Mutating a helical minibinder against a Bacteroidota azurin

The site on this azurin from Bacteroidota posed a mixed chemical problem. It combined an N-terminal stretch of lysines and hydrophobic residues with loops and short helices where nonpolar side chains lay among polar backbone groups. A binder had to cover the greasy surfaces without leaving buried polar groups unpaired.

Target sequence: MNKKVKISMLVLMGFLAITSCGKKETAPTEESTEVNETTEGEGQAATAVNNVLVVEGNDQMQFNTGELRATAGKPITLTLKHVGKIPKEAMGHNLVILQEGTDEAAFASKAITAKDTDYIPASEKASIIAHTKLLGGGEEDTIEFTIDKKGTYNFLCTFPGHFAMMKGVLIVE

Starting binder, 78 residues: PSEEKKKKEFELEMKQFMAYLDNFPKLKKKFEKKEKEMLKKYENGEISEEELMEFYKKEFLKYFPLPAEQLFKMYDSL

A model of the two together, with the target as the first chain:
């Protein structure tokens, strides 16, 4: 990328930041400031054979695995654990499983506009197989779903800024 | 990946960061005030392209060290 292209992208970013200034300030919400001492879990890798999956998200904007495996046609139980301490507003994590063939980048672009639904875009619901709640540190959520067709299904966190590092594949075999 | 694909990925990351700032309105206002001053200086020829870039790198790394660092690594690779 030459200097002129880089400058054009920077000027665009600055313009977008300025034009987003009209949003009303959020009401003051009392967030729990008590830091739960999080014990390190032993579930660093979440690969399961019996369709019971555990995935961790941390305060470093990481899932503990980029690959999950499940058996087609049998119920999947997936638990997302936020093993960090940072509140949902600053380090929120969800796990969204997409239909096969979904344009992941386009989905992520829509998701960041859906703050009012915890970054689950209503317009894209047909592309979502299942999703967890948006979690803050110390929280967890369990979802149950079934995928009948063998294949590779993308998953991601849709919290703003997280998609690039928090994504992976669910292999259904 | 193609140069066009890298550019689209960078643009997506920038949109992600701007949406992240919406969660920190006091921080966003502080950044926007500094940015407005720097953009005016750039438009008037008072600072160079490199000085403007350095401003963005310093401000993002100051407030968003992990996500901003990833963003600027991608930008520098373009």

All structures and effects on binding were computed, and none was tested experimentally. Each design was made from the reference, the best binder up to that point, and compared with it.

The L66E variant was predicted to be a weaker binder than the starting reference. In binder helix 4, L66 had rested against target Q60 and M61, and the variant could not be placed reliably. A carboxylate was probably a poor substitute for leucine beside methionine.

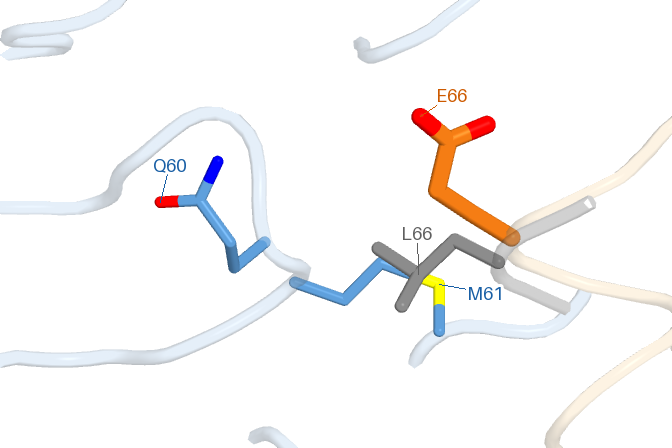
L66E near target Q60 and M61, with the old side chain gray, the new one orange and target residues blue. These views use one predicted model apiece and draw its polar contacts as dashes; the discussion ignores those that don't recur across predictions.

For A19M, predicted binding deteriorated. A19, in binder helix 1, had fitted against target I112 and P160. No dependable complex emerged with methionine, suggesting too little room for a long side chain.

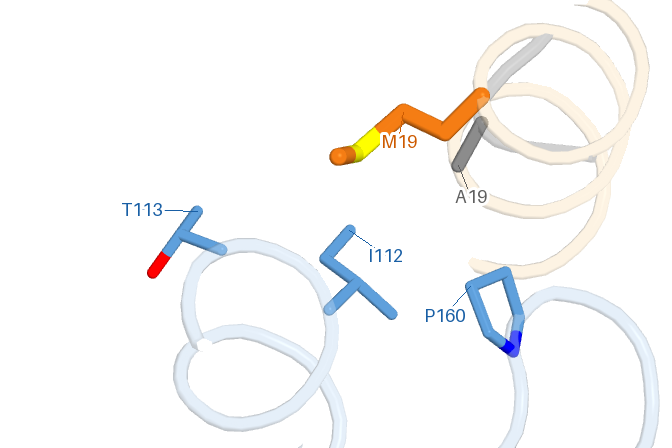
A19M near target I112, T113 and P160.

Q16K gave a worse predicted binder. Q16, in helix 1, had touched target G161 and hydrogen-bonded to its backbone. The variant's position was uncertain, perhaps because a longer, charged side chain could not reproduce the amide's geometry.

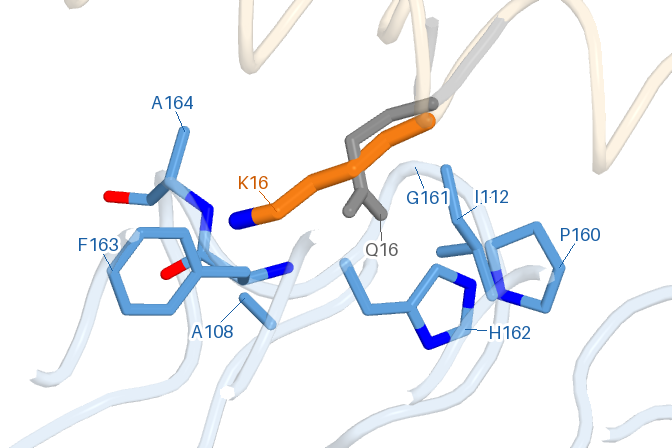
Q16K overlaid on the earlier pose, near target I112, P160, G161 and F163.

The F24L+E32R+E49F variant was modeled as a weaker binder than the reference. Binder loop residue F24 had contacted target A90, E32 in helix 2 had grazed target A17, I18 and S20, and E49 in helix 3 had lain against target K3 and I7. No reliable arrangement was found, and no single mutation could be blamed.

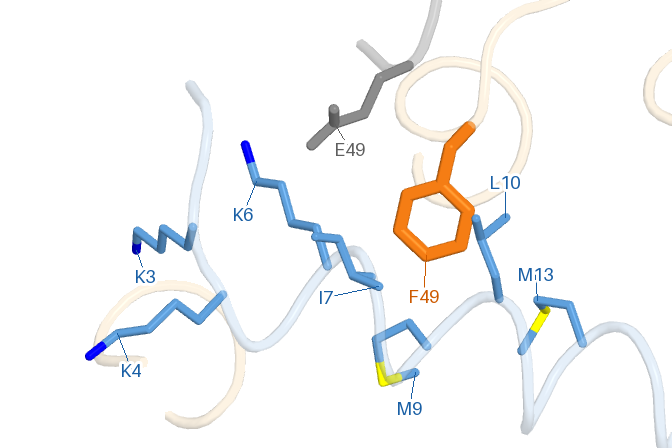
E49F near target K3, K4, K6 and I7.

With E13M+A19N+E49Q, computed binding deteriorated. E13, in helix 1, had only brushed target A164, whereas A19 had met target I112 and P160, and E49 target K3 and I7. The new contacts were unresolved. Crowding at position 19 or loss of a negative charge near the target's lysines could have contributed.

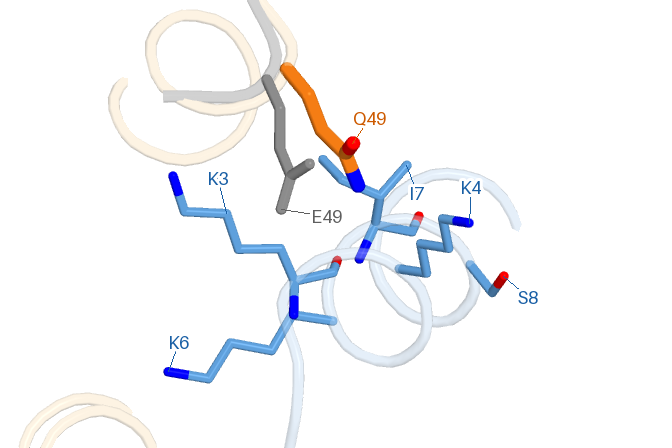
E49Q overlaid on the earlier pose, near target K3, K4, K6 and I7.

Q70D yielded a worse binder in the prediction. Q70, in helix 4, had leaned on target M165, and the variant had no well-defined placement. Aspartate's shorter reach and negative charge may both have suited this neighbor poorly.

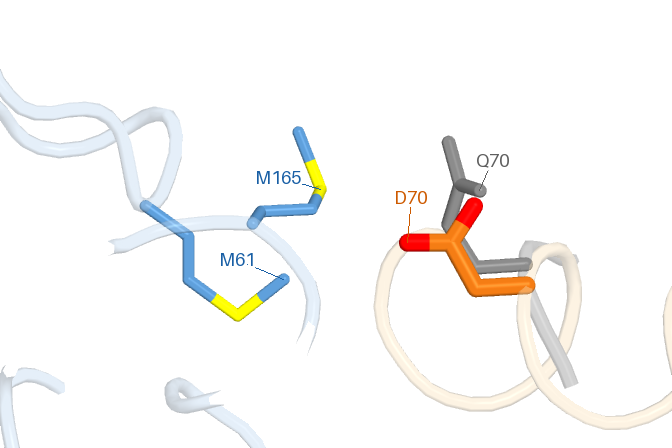
Q70D overlaid on the earlier pose, near target M61 and M165.

The Y63K variant was predicted to be a stronger binder and became the reference. Neither residue at this helix 3 position held a steady target contact. The binder shifted, however: its N23 gained a hydrogen bond to the backbone of target E89, and its P67 left target M61. The benefit therefore appeared indirect.

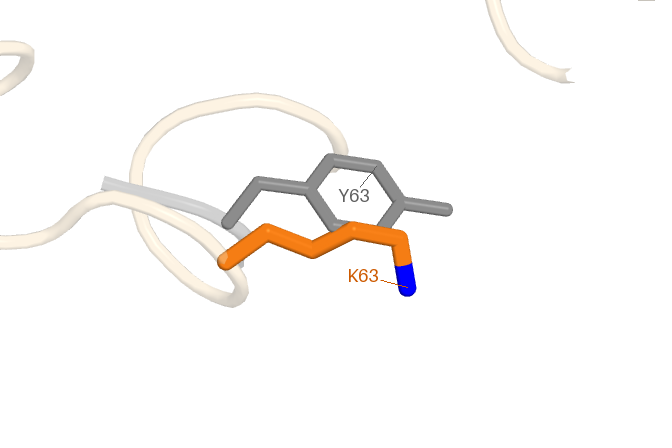
Y63K, with no target residue close enough to be drawn.

For P67Q, predicted binding improved, and the mutation was carried forward. Proline at this helix 4 position had no persistent contact in the reference, while glutamine lightly touched target M61 and A90 as the binder moved again. Replacing proline restored a backbone NH and relaxed a conformational constraint, which may have mattered more than these faint contacts.

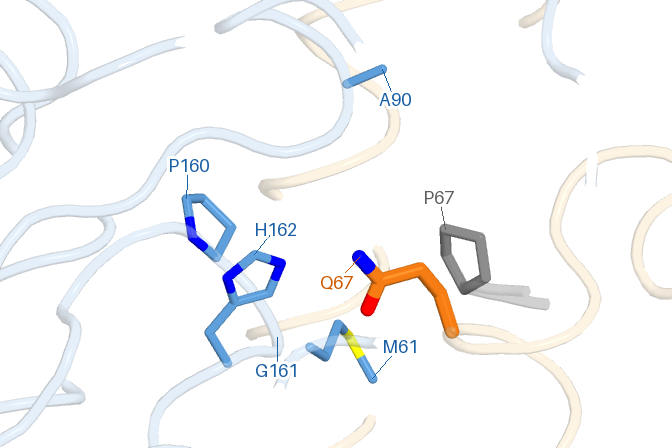
P67Q near target M61, A90, P160 and G161.

F24H gave a far worse predicted binder. The phenyl ring in the binder loop had covered target A90, and the histidine variant could not be positioned with confidence. Along with the earlier design containing F24L, this suggested a need for a large nonpolar ring, although only histidine was tested alone.

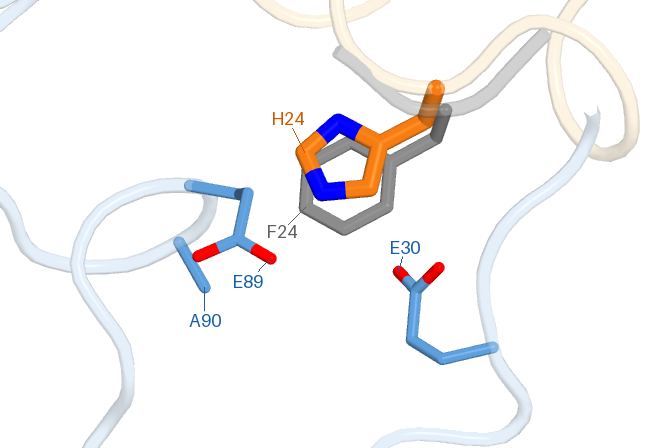
F24H overlaid on the earlier pose, near target E30, E89 and A90.

The K7Y+K26I+E32V variant was computed to bind more weakly than the reference. Position 7, in helix 1, traded target M1 for V5 and kept M9. In helix 2, position 26 remained without a steady partner, while position 32 kept target A17 and I18 and added C21. Binder L78 lost its backbone hydrogen bond with target M1 and its contact with M9, a possible cost that could not be assigned to one mutation.

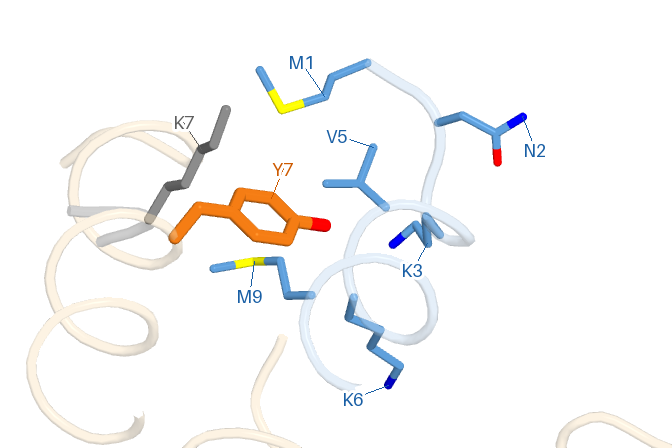
K7Y near target M1, V5 and M9.

With Y20G, predicted binding deteriorated sharply. Y20, in helix 1, had lain against target A90 and F159 and hydrogen-bonded to the A90 backbone. No credible complex remained, plausibly because glycine removed the whole side chain and also favored the helix less.

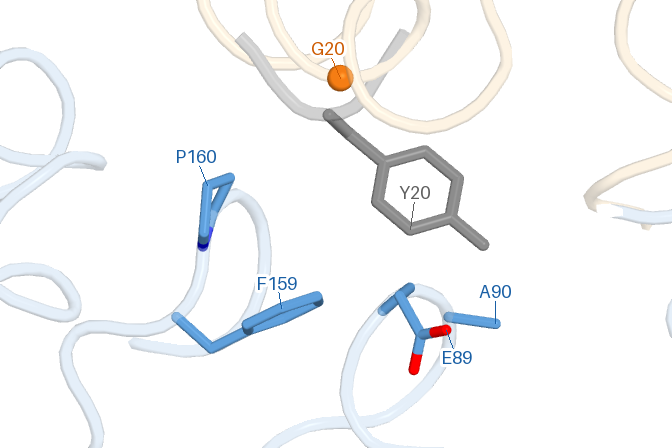
Y20G overlaid on the earlier pose, near target E89, A90, F159 and P160.

P65L produced a much worse modeled binder. P65 had no lasting target contact and the variant's placement was uncertain, so contacts did not explain the loss. Proline may have shaped the beginning of binder helix 4.

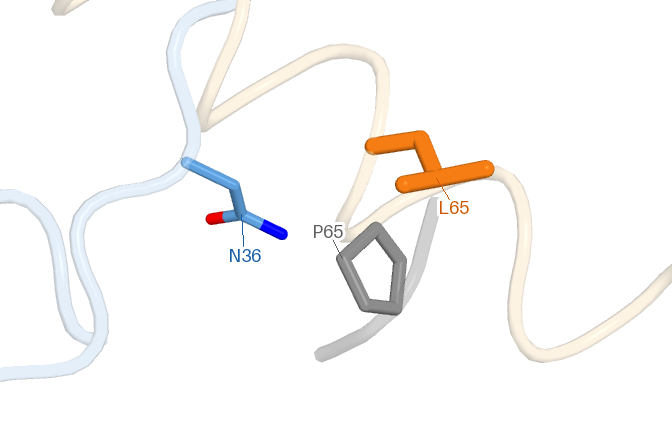
P65L overlaid on the earlier pose, near target N36.

The A19V variant was predicted to be a weaker binder than the reference. Valine retained the contacts with target I112 and P160, and binder E49 gained one with target K4. However, hydrogen bonds from the binder's D22 backbone to target K115 and from its N23 to target Y119 disappeared. Extra bulk may have displaced the next helical turn, consistent with the setbacks for designs carrying methionine or asparagine here.

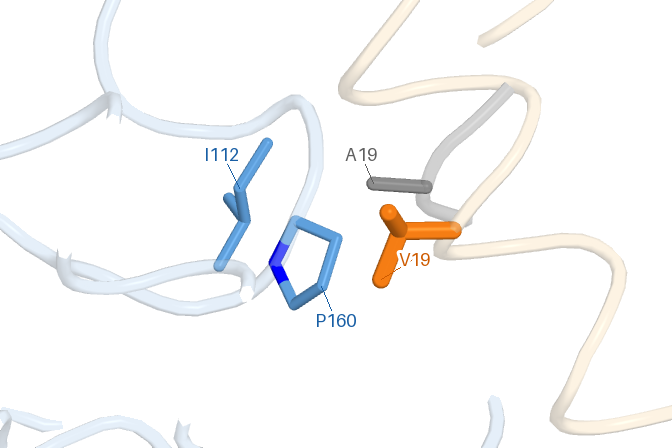
A19V near target I112 and P160.

For Y42S, predicted binding persisted essentially unchanged, and the reference was retained. Serine gave up the contact that this helix 2 tyrosine had made with target I7. As the binder shifted, its Q67 settled against target M61 and its L78 lost the backbone hydrogen bond with target M1. These changes may have balanced, or each may have mattered little.

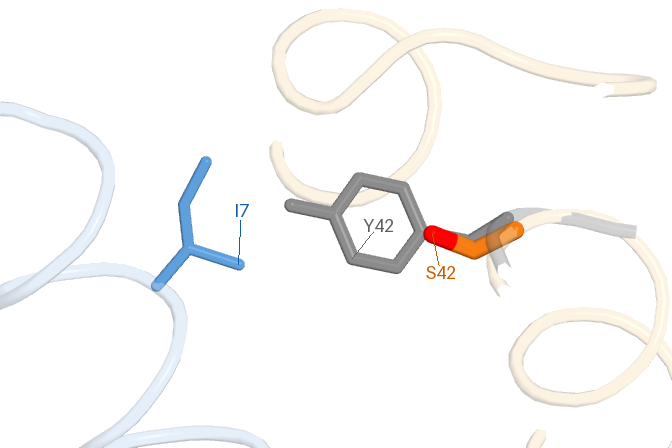
Y42S near target I7.

N23F made a far worse binder in the prediction. N23, in helix 1, had hydrogen-bonded to target K115, Y119 and the backbone of E89. A bulky phenyl ring could supply none of these bonds, which probably explained why no reliable binding position was found.

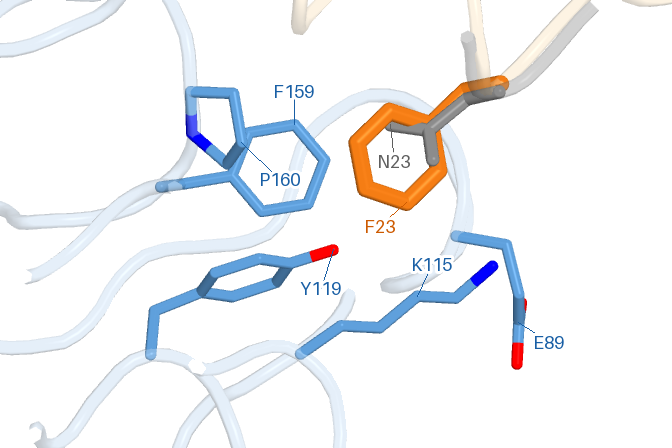
N23F near target E89, K115 and Y119.

The M14V+Y20F+E32V variant was predicted to be a stronger binder and became the reference. In helix 1, M14 had pressed against target M9 and M13, whereas V14 only skimmed M9, L10 and L12. Binder F20 kept the ring contacts with target A90 and F159 but lost the hydrogen bond. Position 32 moved from target A17 and I18 to M13. In the shifted complex, binder F10 reached target L10, and binder L78 lost its backbone hydrogen bond with target M1. Rearranged nonpolar packing may have helped, but no mutation was isolated, and E32V had also appeared in a weaker predicted binder.

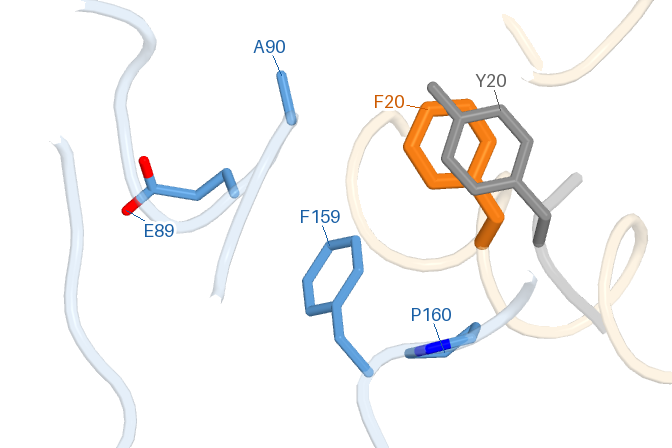
Y20F near target E89, A90, F159 and P160.

With L12I, computed binding stayed about the same, and the mutation was not kept. L12, in binder helix 1, had contacted target A105, S109 and F163, of which isoleucine retained only F163. Binder Q16 gained a hydrogen bond to the backbone of target A108, while binder Q70 lost one to that of target G161, suggesting a roughly even exchange.

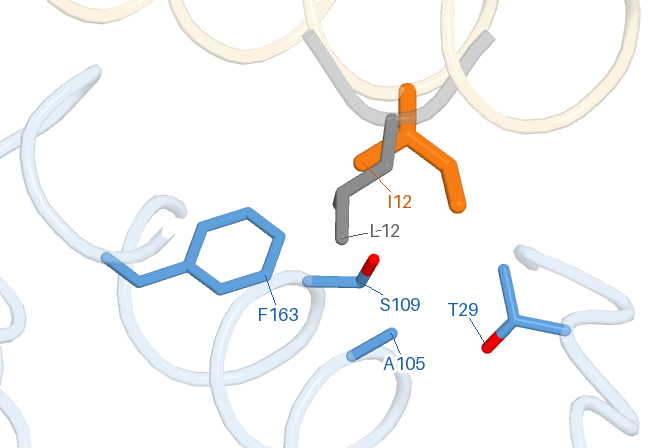
L12I near target A105, S109 and F163.

The best design overall carried M14V+Y20F+E32V+Y63K+P67Q. It was predicted to bind far better than the starting binder, and its interface was modeled with confidence.

Final sequence: PSEEKKKKEFELEVKQFMAFLDNFPKLKKKFVKKEKEMLKKYENGEISEEELMEFYKKEFLKKFPLQAEQLFKMYDSL

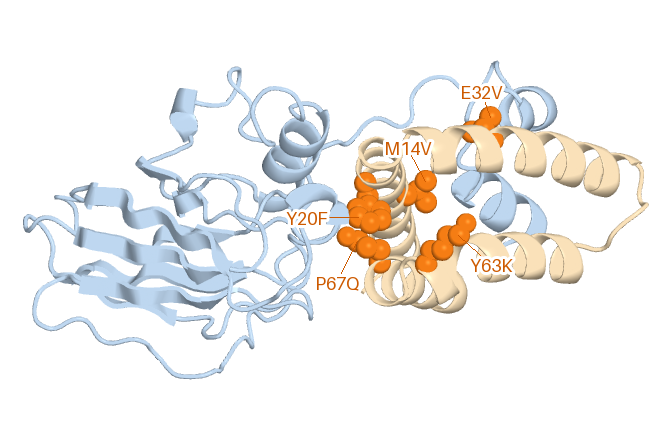
The final complex, with the target pale blue, the binder pale orange and side chains that differ from the start as orange spheres.

The predictions favored a binder whose helix 1 closely matched the target's loops. This meant a small alanine at position 19 against target I112 and P160, an aromatic ring at 20 against A90 and F159, and a neighboring phenylalanine at 24 over A90. Neutral amides supplied the polar contacts, with binder N23 bonding to target E89, K115 and Y119, and binder Q16, Q67 and Q70 to the target backbone at P160 or G161. Binder L66 provided nonpolar contact with target Q60 and M61. Hydrophobic and aromatic binder residues, including F10, F17, V32, M53, Y56 and Y75, covered the target's N-terminal stretch, although most were never varied.

The predictions also favored lysine over tyrosine at binder position 63 and glutamine over proline at 67, and tolerated isoleucine at 12 and serine at 42. They argued against enlarging A19, removing the ring at 20, making 24 polar, replacing N23 with a hydrophobic ring, exchanging P65 for leucine, or introducing the charges tried at 16, 66 and 70.